# Nanobody swaps against a carbon monoxide dehydrogenase

## How does the starting design sit on its target?

The target is carbon monoxide dehydrogenase from an unclassified member of the Thermoplasmatales; the sequence may be one domain of it. The binder is a nanobody, numbered here sequentially along its chain.

Target sequence: MQFNGEFEVAAPIKEVYSFLSDIDKIIAIIPDLLSVEKIDANSSRLSVKAGLSFIKGKFNLLFEIKDRKEDDSVAVSARGSGSGSSLDLKASYALRPVDAGKTAVSWNVEMTMGGMVASMGSRVLNGAAEKYIKTLTASFQRSFEDGTKQ

Starting nanobody: QVQLQESGGGLVQAGGSLRLSCTASGRTEYIIVMGWFRQAPGKEREFVATVQRNSGNTDYADSVKGRFTISRDNAKNTVYLQMNSLKPEDTAVYYCAAKDVRTTGSPDEFAYWGQGTQVTVSS

Structure prediction before any mutation:
Amino acid sequence: MQFNGEFEVAAPIKEVYSFLSDIDKIIAIIPDLLSVEKIDANSSRLSVKAGLSFIKGKFNLLFEIKDRKEDDSVAVSARGSGSGSSLDLKASYALRPVDAGKTAVSWNVEMTMGGMVASMGSRVLNGAAEKYIKTLTASFQRSFEDGTKQ
Amino acid sequence: QVQLQESGGGLVQAGGSLRLSCTASGRTEYIIVMGWFRQAPGKEREFVATVQRNSGNTDYADSVKGRFTISRDNAKNTVYLQMNSLKPEDTAVYYCAAKDVRTTGSPDEFAYWGQGTQVTVSS
Repeated sequence: MQFNGEFEVAAPIKEVYSFLSDIDKIIAIIPDLLSVEKIDANSSRLSVKAGLSFIKGKFNLLFEIKDRKEDDSVAVSARGSGSGSSLDLKASYALRPVDAGKTAVSWNVEMTMGGMVASMGSRVLNGAAEKYIKTLTASFQRSFEDGTKQ
Repeated sequence: QVQLQESGGGLVQAGGSLRLSCTASGRTEYIIVMGWFRQAPGKEREFVATVQRNSGNTDYADSVKGRFTISRDNAKNTVYLQMNSLKPEDTAVYYCAAKDVRTTGSPDEFAYWGQGTQVTVSS
């Protein structure tokens, strides 16, 4: 499955890049994050609650920042499994200044799911993924509203 | 370093209401959960309520469900505990607590604690 979009953030490009390039700040916006085991500056093991479905369970994910280009882009991946299902996710974020206090973020997400969750059908999975992405986008934007969040 | 400041404690009659607030300052960008614990004299500190910073999902101790409501204002880095239908058993020092994403090696470990605010419920 692939998803893409663009949104604006009320912050200068250096501030937005600083946020996206800090693994702890990115992880802190994940809904229902249960635990984190830091491996290094680029990777952490996460446990997350399945937050977009009514299915009870936890996913254990290896989250990695795969690439950083200062004030330009960040690429991340998440892969793992839980509750009889698997996830392989890759995302990229490209930054562009709109003006001195506003940045445009173009994003792309590639996602592969397997096991029990994959049997739910593509329409159900697409709907759940879109809702989750919308929640993350809103949380990210709120981190910069009405001032600087560092 | 995060500092937590509680306010809103005091004396109230049974059946009354009180609203506590807790404001976080310092390096708050790493906080993922905020909540309230309480400790009555001679008893162990007990969980009251938590709220996830980004999802808004809440959790409550059974003894306060339906009477207490936790809410948040992320723009002010503040959480509130609305306490209704107060009972003498709710008398305790109430502590604000916060969980930092960098110290989540234990799911129950809260890295930051406030000084506490006294709530006294009279008959």

All the structures here, and every rise, fall or lack of change reported for a mutant, are computed, not measured.

The nanobody's three binding loops meet the target along a helix ending near I29, the loop that follows (I30 to L33) and the strand beginning at L34. In CDR1, binder E29 packs against the target's K25, Y30 H-bonds to D22 and packs on D24 and K25, and I32 rests on A28. In CDR2, N54 H-bonds to the backbone of A28 and packs on I29, S55 packs on P31 and H-bonds to D32, and N57 also H-bonds to D32. In CDR3, V101 packs on D24, I27 and A28, R102 lies against D24, and T104 H-bonds to the backbone of V36.

Each mutant below is compared with the baseline, meaning the best design so far.

## V33→I + R102→F

What happens when CDR1 gains a slightly larger aliphatic side chain and CDR3 trades a positive charge for an aromatic ring?

The predicted effect is strongly positive, and this mutant becomes the baseline. V33 has no steady target contact, whereas I33 packs on the target's L34. F102 stays against D24, as R102 did. K99 gains an H-bond to the backbone of L34, while the H-bonds from Y30 and T104 disappear. The extra bulk of I33 probably helps it reach L34, though the two swaps can't be separated.

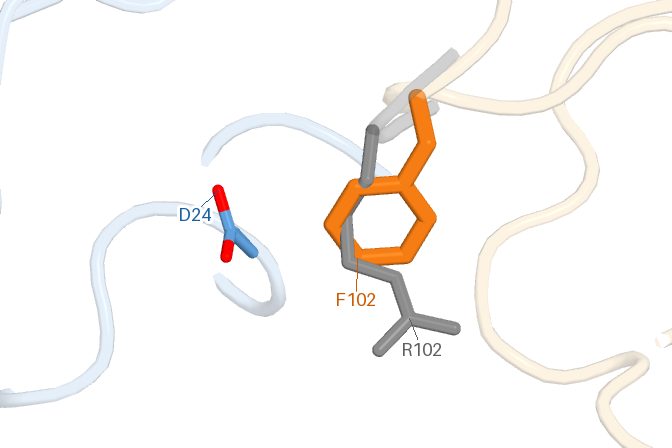
Close-up of R102→F beside target residue D24, with the old side chain gray, the new one orange and the target blue. Dashes in these pictures mark polar contacts in a single prediction; a bond that most other predictions lack is treated as absent in the text.

## I31→T + N54→D + F102→S + P107→D

Can all three loops take more polar or acidic side chains at once?

Predicted affinity is much lower, and the baseline stays. The model no longer places this mutant with confidence, so its new contacts can't be read. In the baseline, N54 H-bonds to the target's A28 backbone and to S139 and packs on I29, F102 packs on D24, and P107 lightly touches L34, S35 and K58. I31 has no steady contact to lose. One likely factor is the acidic charge added at 54 and 107, on a surface that already carries D24 and D32.

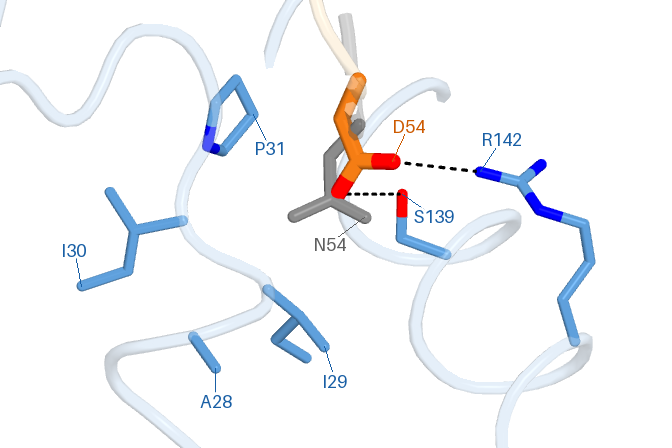
Close-up of N54→D with target residues including A28, I29 and S139.

## I32→F + V101→P

What if CDR1 receives a bulky ring and CDR3 a proline?

The predicted effect is strongly negative; the baseline is unchanged. I32 packs on the target's L33, and V101 on I27, A28 and V36, but the mutant has no dependable placement. F is larger than I and may crowd the space beside L33. How much the proline contributes is unknown.

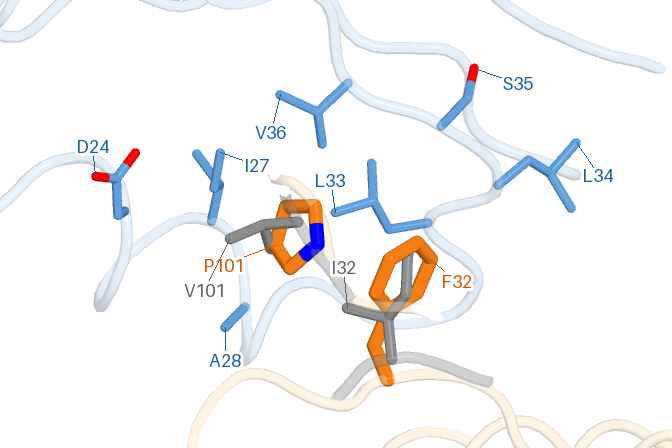
Close-up of I32→F and V101→P, laid onto the earlier design's pose, with target residues including I27, A28, L33 and V36.

## K99→Q + F102→Y

Does CDR3 tolerate two seemingly modest changes, one removing a charge and one adding a hydroxyl?

No: predicted affinity is much lower, and the baseline carries on. K99 H-bonds to the backbone of the target's L34, and F102 packs on D24. Neither contact can be confirmed in the mutant, whose pose is uncertain. Q is shorter than K and uncharged, which may weaken its hold near L34.

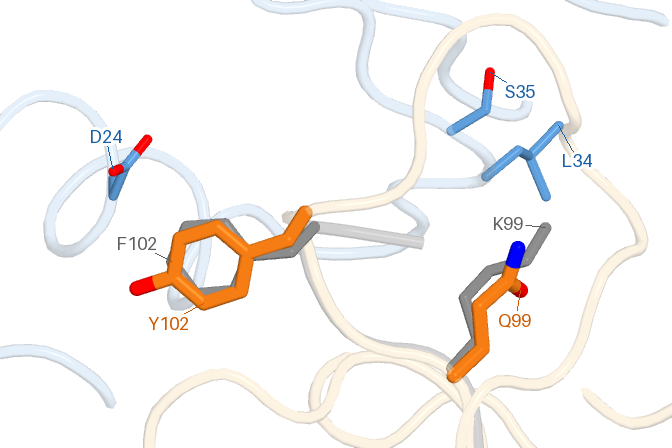
Close-up of K99→Q and F102→Y with target residues D24, L34 and S35.

## I32→L + N54→R

How does a reshaped aliphatic side chain in CDR1 fare alongside a long, charged one in CDR2?

The predicted effect is strongly negative, so the baseline holds. I32 packs on the target's L33, while N54 packs on I29 and H-bonds to S139 and the A28 backbone. The mutant can't be placed reliably. R is both larger than N and charged, a plausible poor fit beside I29, but I32→L may share the blame.

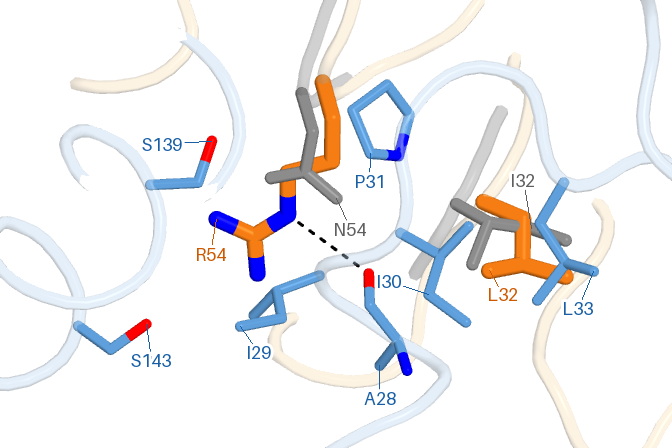
Close-up of I32→L and N54→R with target residues including A28, I29, L33 and S139.

## I32→V + N54→W + S55→N + P107→V

What do four swaps across the three loops do, with the largest change in size at position 54?

Predicted affinity falls far below the baseline, which is kept. At stake are I32's packing on the target's L33, N54's contacts with A28, I29 and S139, S55's H-bond to D32 and P107's light touch near L34. The model finds no trustworthy arrangement for the mutant. W is much larger than N and may not fit where N54 sits.

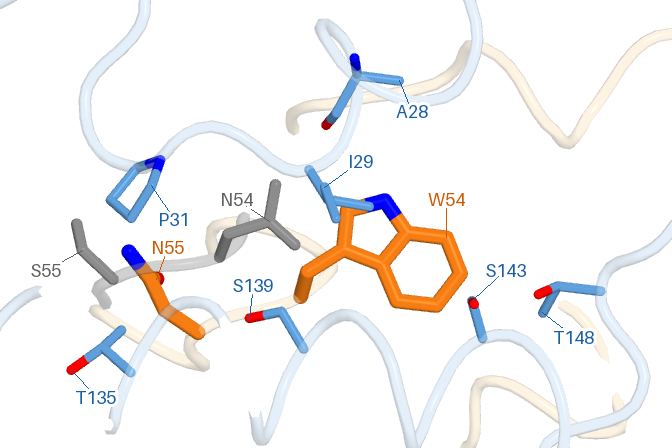
Close-up of N54→W and S55→N with target residues including A28, I29, P31 and S139.

## Y30→V + I32→S

Can CDR1 do without its tyrosine ring and one of its greasy side chains?

The predicted effect is strongly negative, and the baseline remains. Y30 packs on the target's D24 and K25, and I32 on L33; the mutant's pose is too uncertain to show what replaces them. S is small and polar, so it probably offers L33 far less apolar surface than I does.

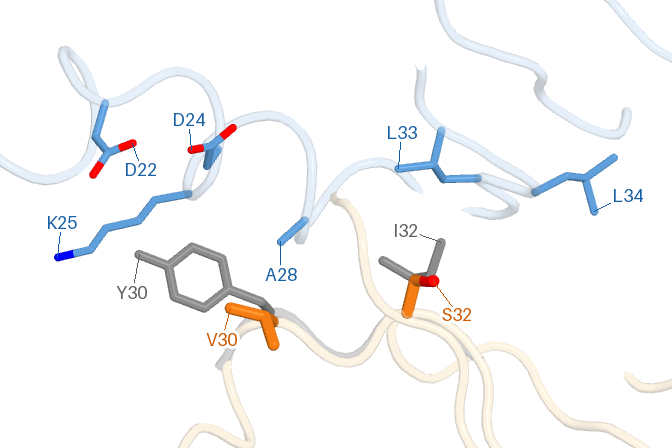
Close-up of Y30→V and I32→S, laid onto the earlier design's pose, with target residues including D24, K25 and L33.

## Y30→F + N57→T

What if Y30 loses only its hydroxyl, while N57 in CDR2 becomes another small polar residue?

Predicted affinity is lower, though not drastically, and the mutant isn't carried forward. F30 still packs on the target's D24 and K25. T57 keeps the H-bond to D32 and even packs on K49. The contacts therefore don't explain the drop.

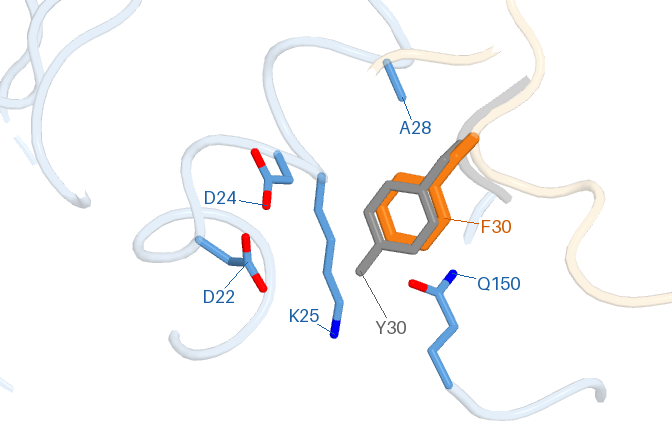
Close-up of Y30→F with target residues including D22, D24 and K25.

## S55→H + K99→L

Is there room for a ring at position 55, and can position 99 be purely greasy?

Together these swaps have a strongly negative predicted effect, leaving the baseline in place. S55 H-bonds to the target's D32, and K99 to the backbone of L34. The mutant has no confident placement. The side chain of L can't form H-bonds, so the K99 interaction can't survive, which probably contributes.

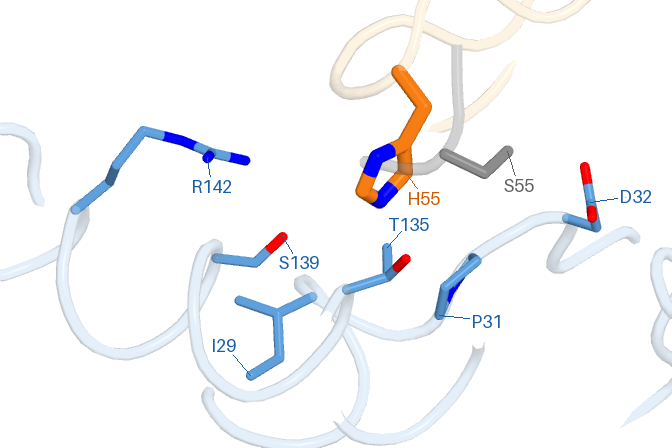
Close-up of S55→H with target residues including P31, D32 and T135.

## Y30→E + I31→L + F102→D + T103→D

How does the surface respond to three new acidic side chains, accompanied by a conservative change at 31?

Predicted affinity is much lower, and the baseline stands. Y30 and F102 both pack on the target's D24, Y30 also on K25, and T103 grazes V36; I31 makes no steady contact. The mutant's binding mode is unresolved. Negative charges introduced near D24 would be expected to repel it, a likely reason for the loss.

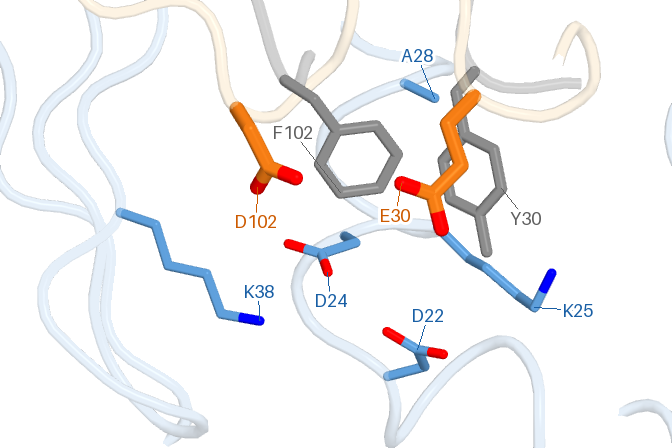
Close-up of Y30→E and F102→D with target residues including D24 and K25.

## I33→T + N54→D

What happens if I33 turns polar and N54 turns acidic?

The predicted effect is strongly negative; the mutant is set aside. I33 packs on the target's L34, and N54 contacts I29, S139 and the A28 backbone, but the model can't settle on a pose that would preserve them. T is more polar than I and so probably suits L34 less well. The acidic swap may matter too.

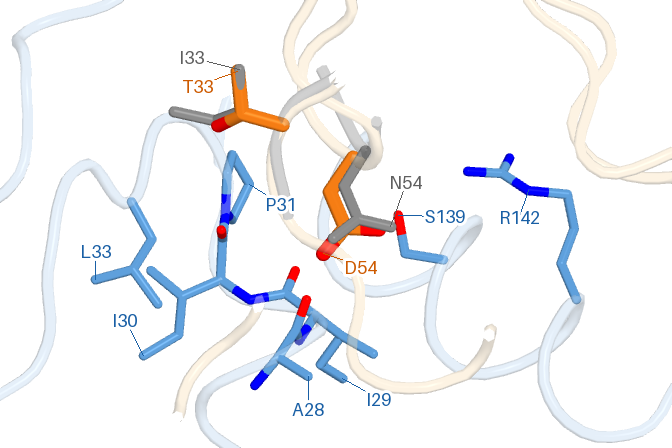
Close-up of I33→T and N54→D, laid onto the earlier design's pose, with target residues including A28, I29 and L33.

## K99→R + V101→I

Does CDR3 accept one positive charge for another, plus a slightly larger aliphatic side chain?

It does: predicted affinity is higher, and this mutant is the new baseline. R99 keeps the H-bond to the backbone of the target's L34. I101 keeps A28 and V36, giving up I27 for D24. I32 and P107 now pack on L34 as well, while N54 loses its H-bond to S139. The added apolar packing around L34 may account for the gain.

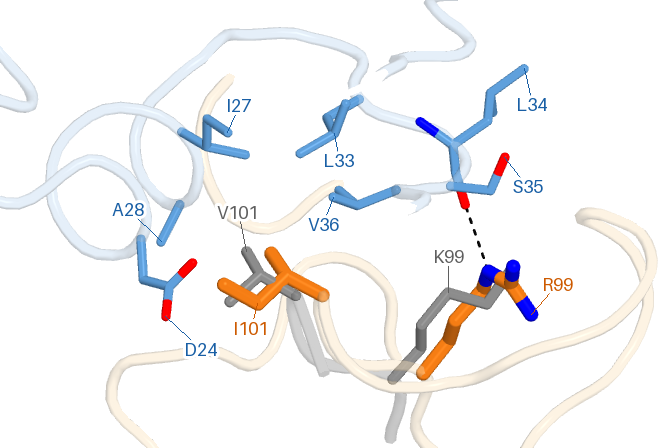
Close-up of K99→R and V101→I with target residues including D24, A28, L34 and V36.

## Y30→F + T103→G

What if Y30 loses its hydroxyl while T103 in CDR3 loses its whole side chain?

The predicted effect is negative, to a moderate degree, so the baseline doesn't change. F30 packs on the target's D24 and also on K25, where Y30 reaches only D24. G103 grazes V36, and the backbone of G105 gains an H-bond to S35. Against that, P107 no longer packs on L34. That loss may count, but the mixed contacts don't settle the matter.

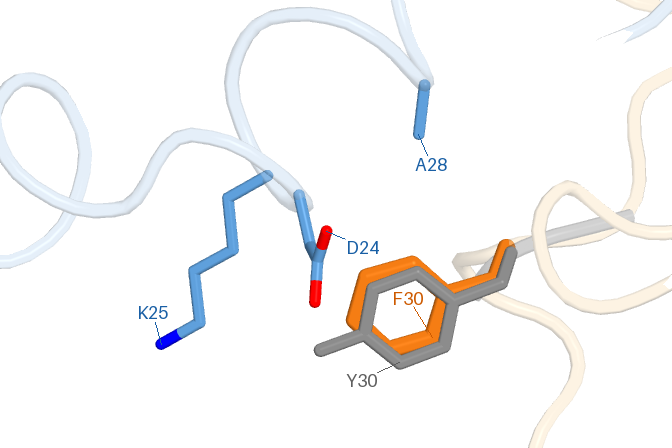
Close-up of Y30→F with target residues D24, K25 and A28.

## Y30→Q + I32→F + Q52→W + F102→H

How do four swaps that move aromatic rings around the interface turn out?

Predicted affinity is much lower, and the baseline is retained. Y30 and F102 pack on the target's D24, I32 on L33 and L34, and Q52 on D32. None of these can be traced in the mutant, which lacks a reliable pose. Q has no aromatic ring to lay against D24, one possible cause among several.

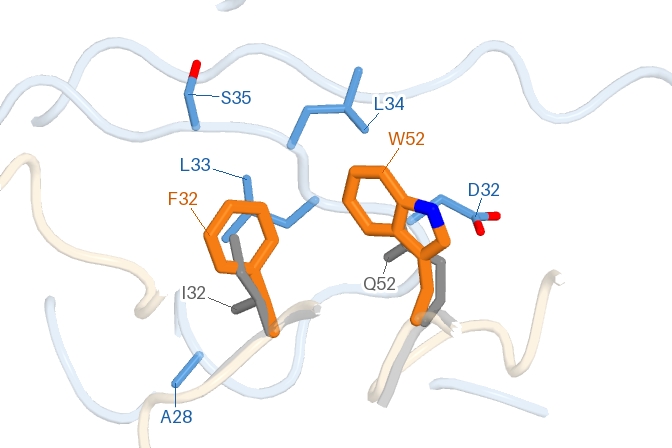
Close-up of I32→F and Q52→W, laid onto the earlier design's pose, with target residues including D32, L33 and L34.

## I33→F + S55→T

Can I33 grow into a ring while S55 gains just a methyl group?

The predicted effect is strongly negative, and the baseline survives. I33 packs on the target's L34, and S55 H-bonds to D32; neither is confidently kept. T still has a hydroxyl, so H-bonding remains possible in principle. Both new side chains are larger, however, and crowding is a reasonable suspicion.

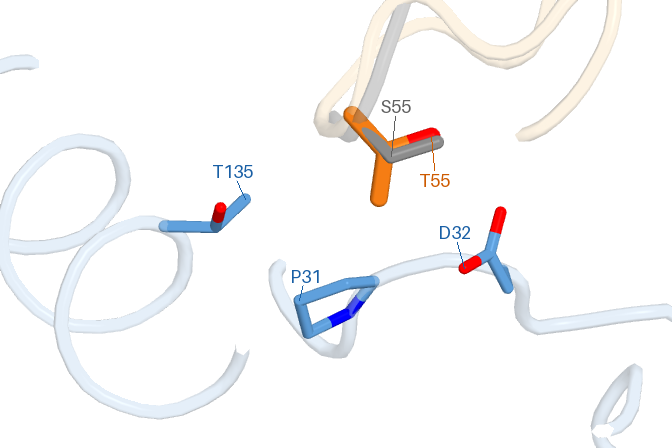
Close-up of S55→T, laid onto the earlier design's pose, with target residues P31, D32 and T135.

## E29→F + Q52→L + N54→L + I101→V

What if three polar side chains in CDR1 and CDR2 become apolar, while I101 returns to V?

Predicted affinity is higher, and the mutant becomes the baseline. E29 barely meets the target, but F29 packs on its F19, K25, A28 and I29. L52 keeps Q52's contact with D32 and adds L34. L54 gives up N54's H-bond to the A28 backbone, yet packs on P31 as well as I29. V101 holds A28 and V36 without D24. The apolar side chains probably suit this largely greasy patch, though no single swap can claim the gain.

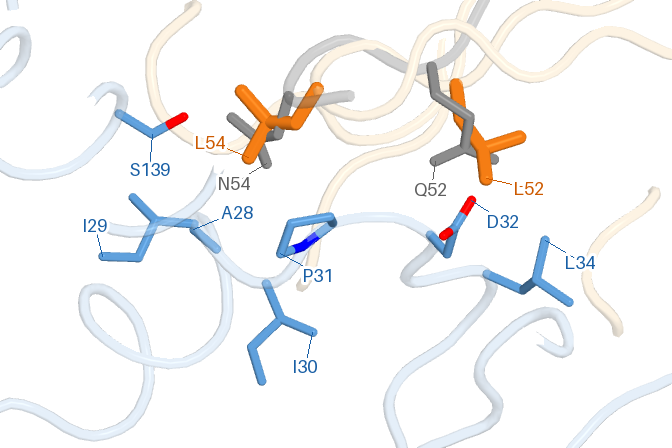
Close-up of Q52→L and N54→L with target residues including I29, P31, D32 and L34.

## F29→E + I33→V + N57→S + R99→K

What follows when F29, I33 and R99 return to their starting residues and N57 becomes S?

The predicted effect is negative, of middling size, and the baseline stays put. E29 only grazes the target's A28, losing the broad packing of F29, and V33 touches L33 and L34 only lightly. S57 H-bonds to K49 instead of D32. K99 keeps the H-bond to the L34 backbone but not R99's packing on S35. I32 and P107 also lose L34. Less apolar packing is the likely theme.

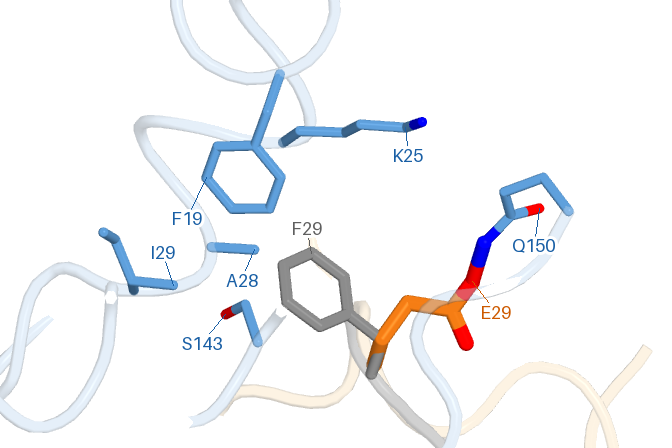
Close-up of F29→E with target residues including F19, K25, A28 and I29.

## S55→W + P107→T

Can position 55 hold the largest side chain of all, with P107 turned into a small polar residue?

Predicted affinity is much lower, so the baseline is kept. Here the mutant's contacts can be read: W55 packs on the target's P31, D32, Y132 and T135, and its backbone H-bonds to that of P31. T107 still packs on L34. But the H-bonds to D32 from both S55 and N57 are gone. Their loss may outweigh the added packing.

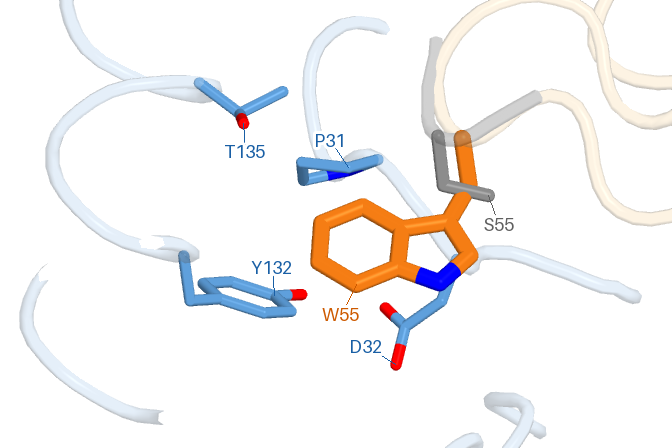
Close-up of S55→W with target residues P31, D32, Y132 and T135.

## Which design is the overall best?

It is the mutant that brought in F29, L52 and L54, with its predicted affinity much higher than that of the starting design.

Final nanobody: QVQLQESGGGLVQAGGSLRLSCTASGRTFYIIIMGWFRQAPGKEREFVATVLRLSGNTDYADSVKGRFTISRDNAKNTVYLQMNSLKPEDTAVYYCAARDVFTTGSPDEFAYWGQGTQVTVSS

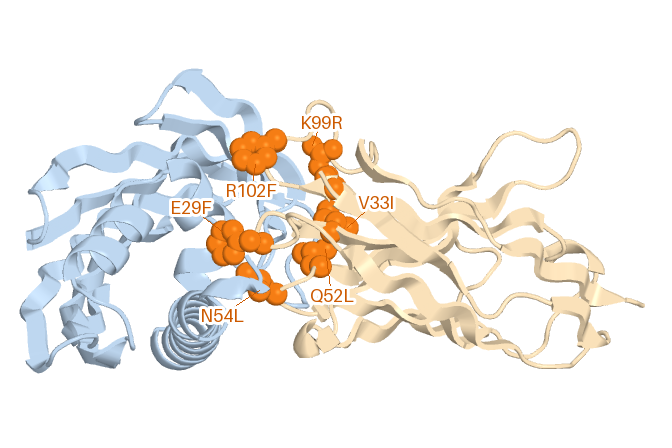
The whole final complex, with the target pale blue, the binder pale orange and side chains that differ from the start shown as orange spheres.

## What does this target want from a binder?

No swap was tested alone, so these lessons are what the predictions favor, not proven rules.

Where should the binder be greasy? Mainly opposite the target's A28, I29, P31, L33, L34 and V36. The predictions favor F at 29, L at 52 and 54, and I at 32 and 33. Every mutant that altered I32 or the later I33 did worse. At 101, V and I both appear in improved designs, while P appears only in a failed one.

Where does polarity matter? The target's D32 is best met by S55 and N57, and every mutant changing either one lost ground. Position 99 favors a long, positively charged side chain that H-bonds to the L34 backbone; R is in the best design, and K also makes that bond.

What suits the target's D24? The aromatic pair Y30 and F102. Mutants with Y30→F fell less far than those with V, E or Q, but their partner swaps differed.

What is best avoided? Acidic side chains at 30, 54, 102, 103 and 107 occur only in mutants with much lower predicted affinity, as do R or W at 54 and bulkier replacements for S55. P107 is also best left alone, since all its replacements came in losing mutants, though always with other swaps.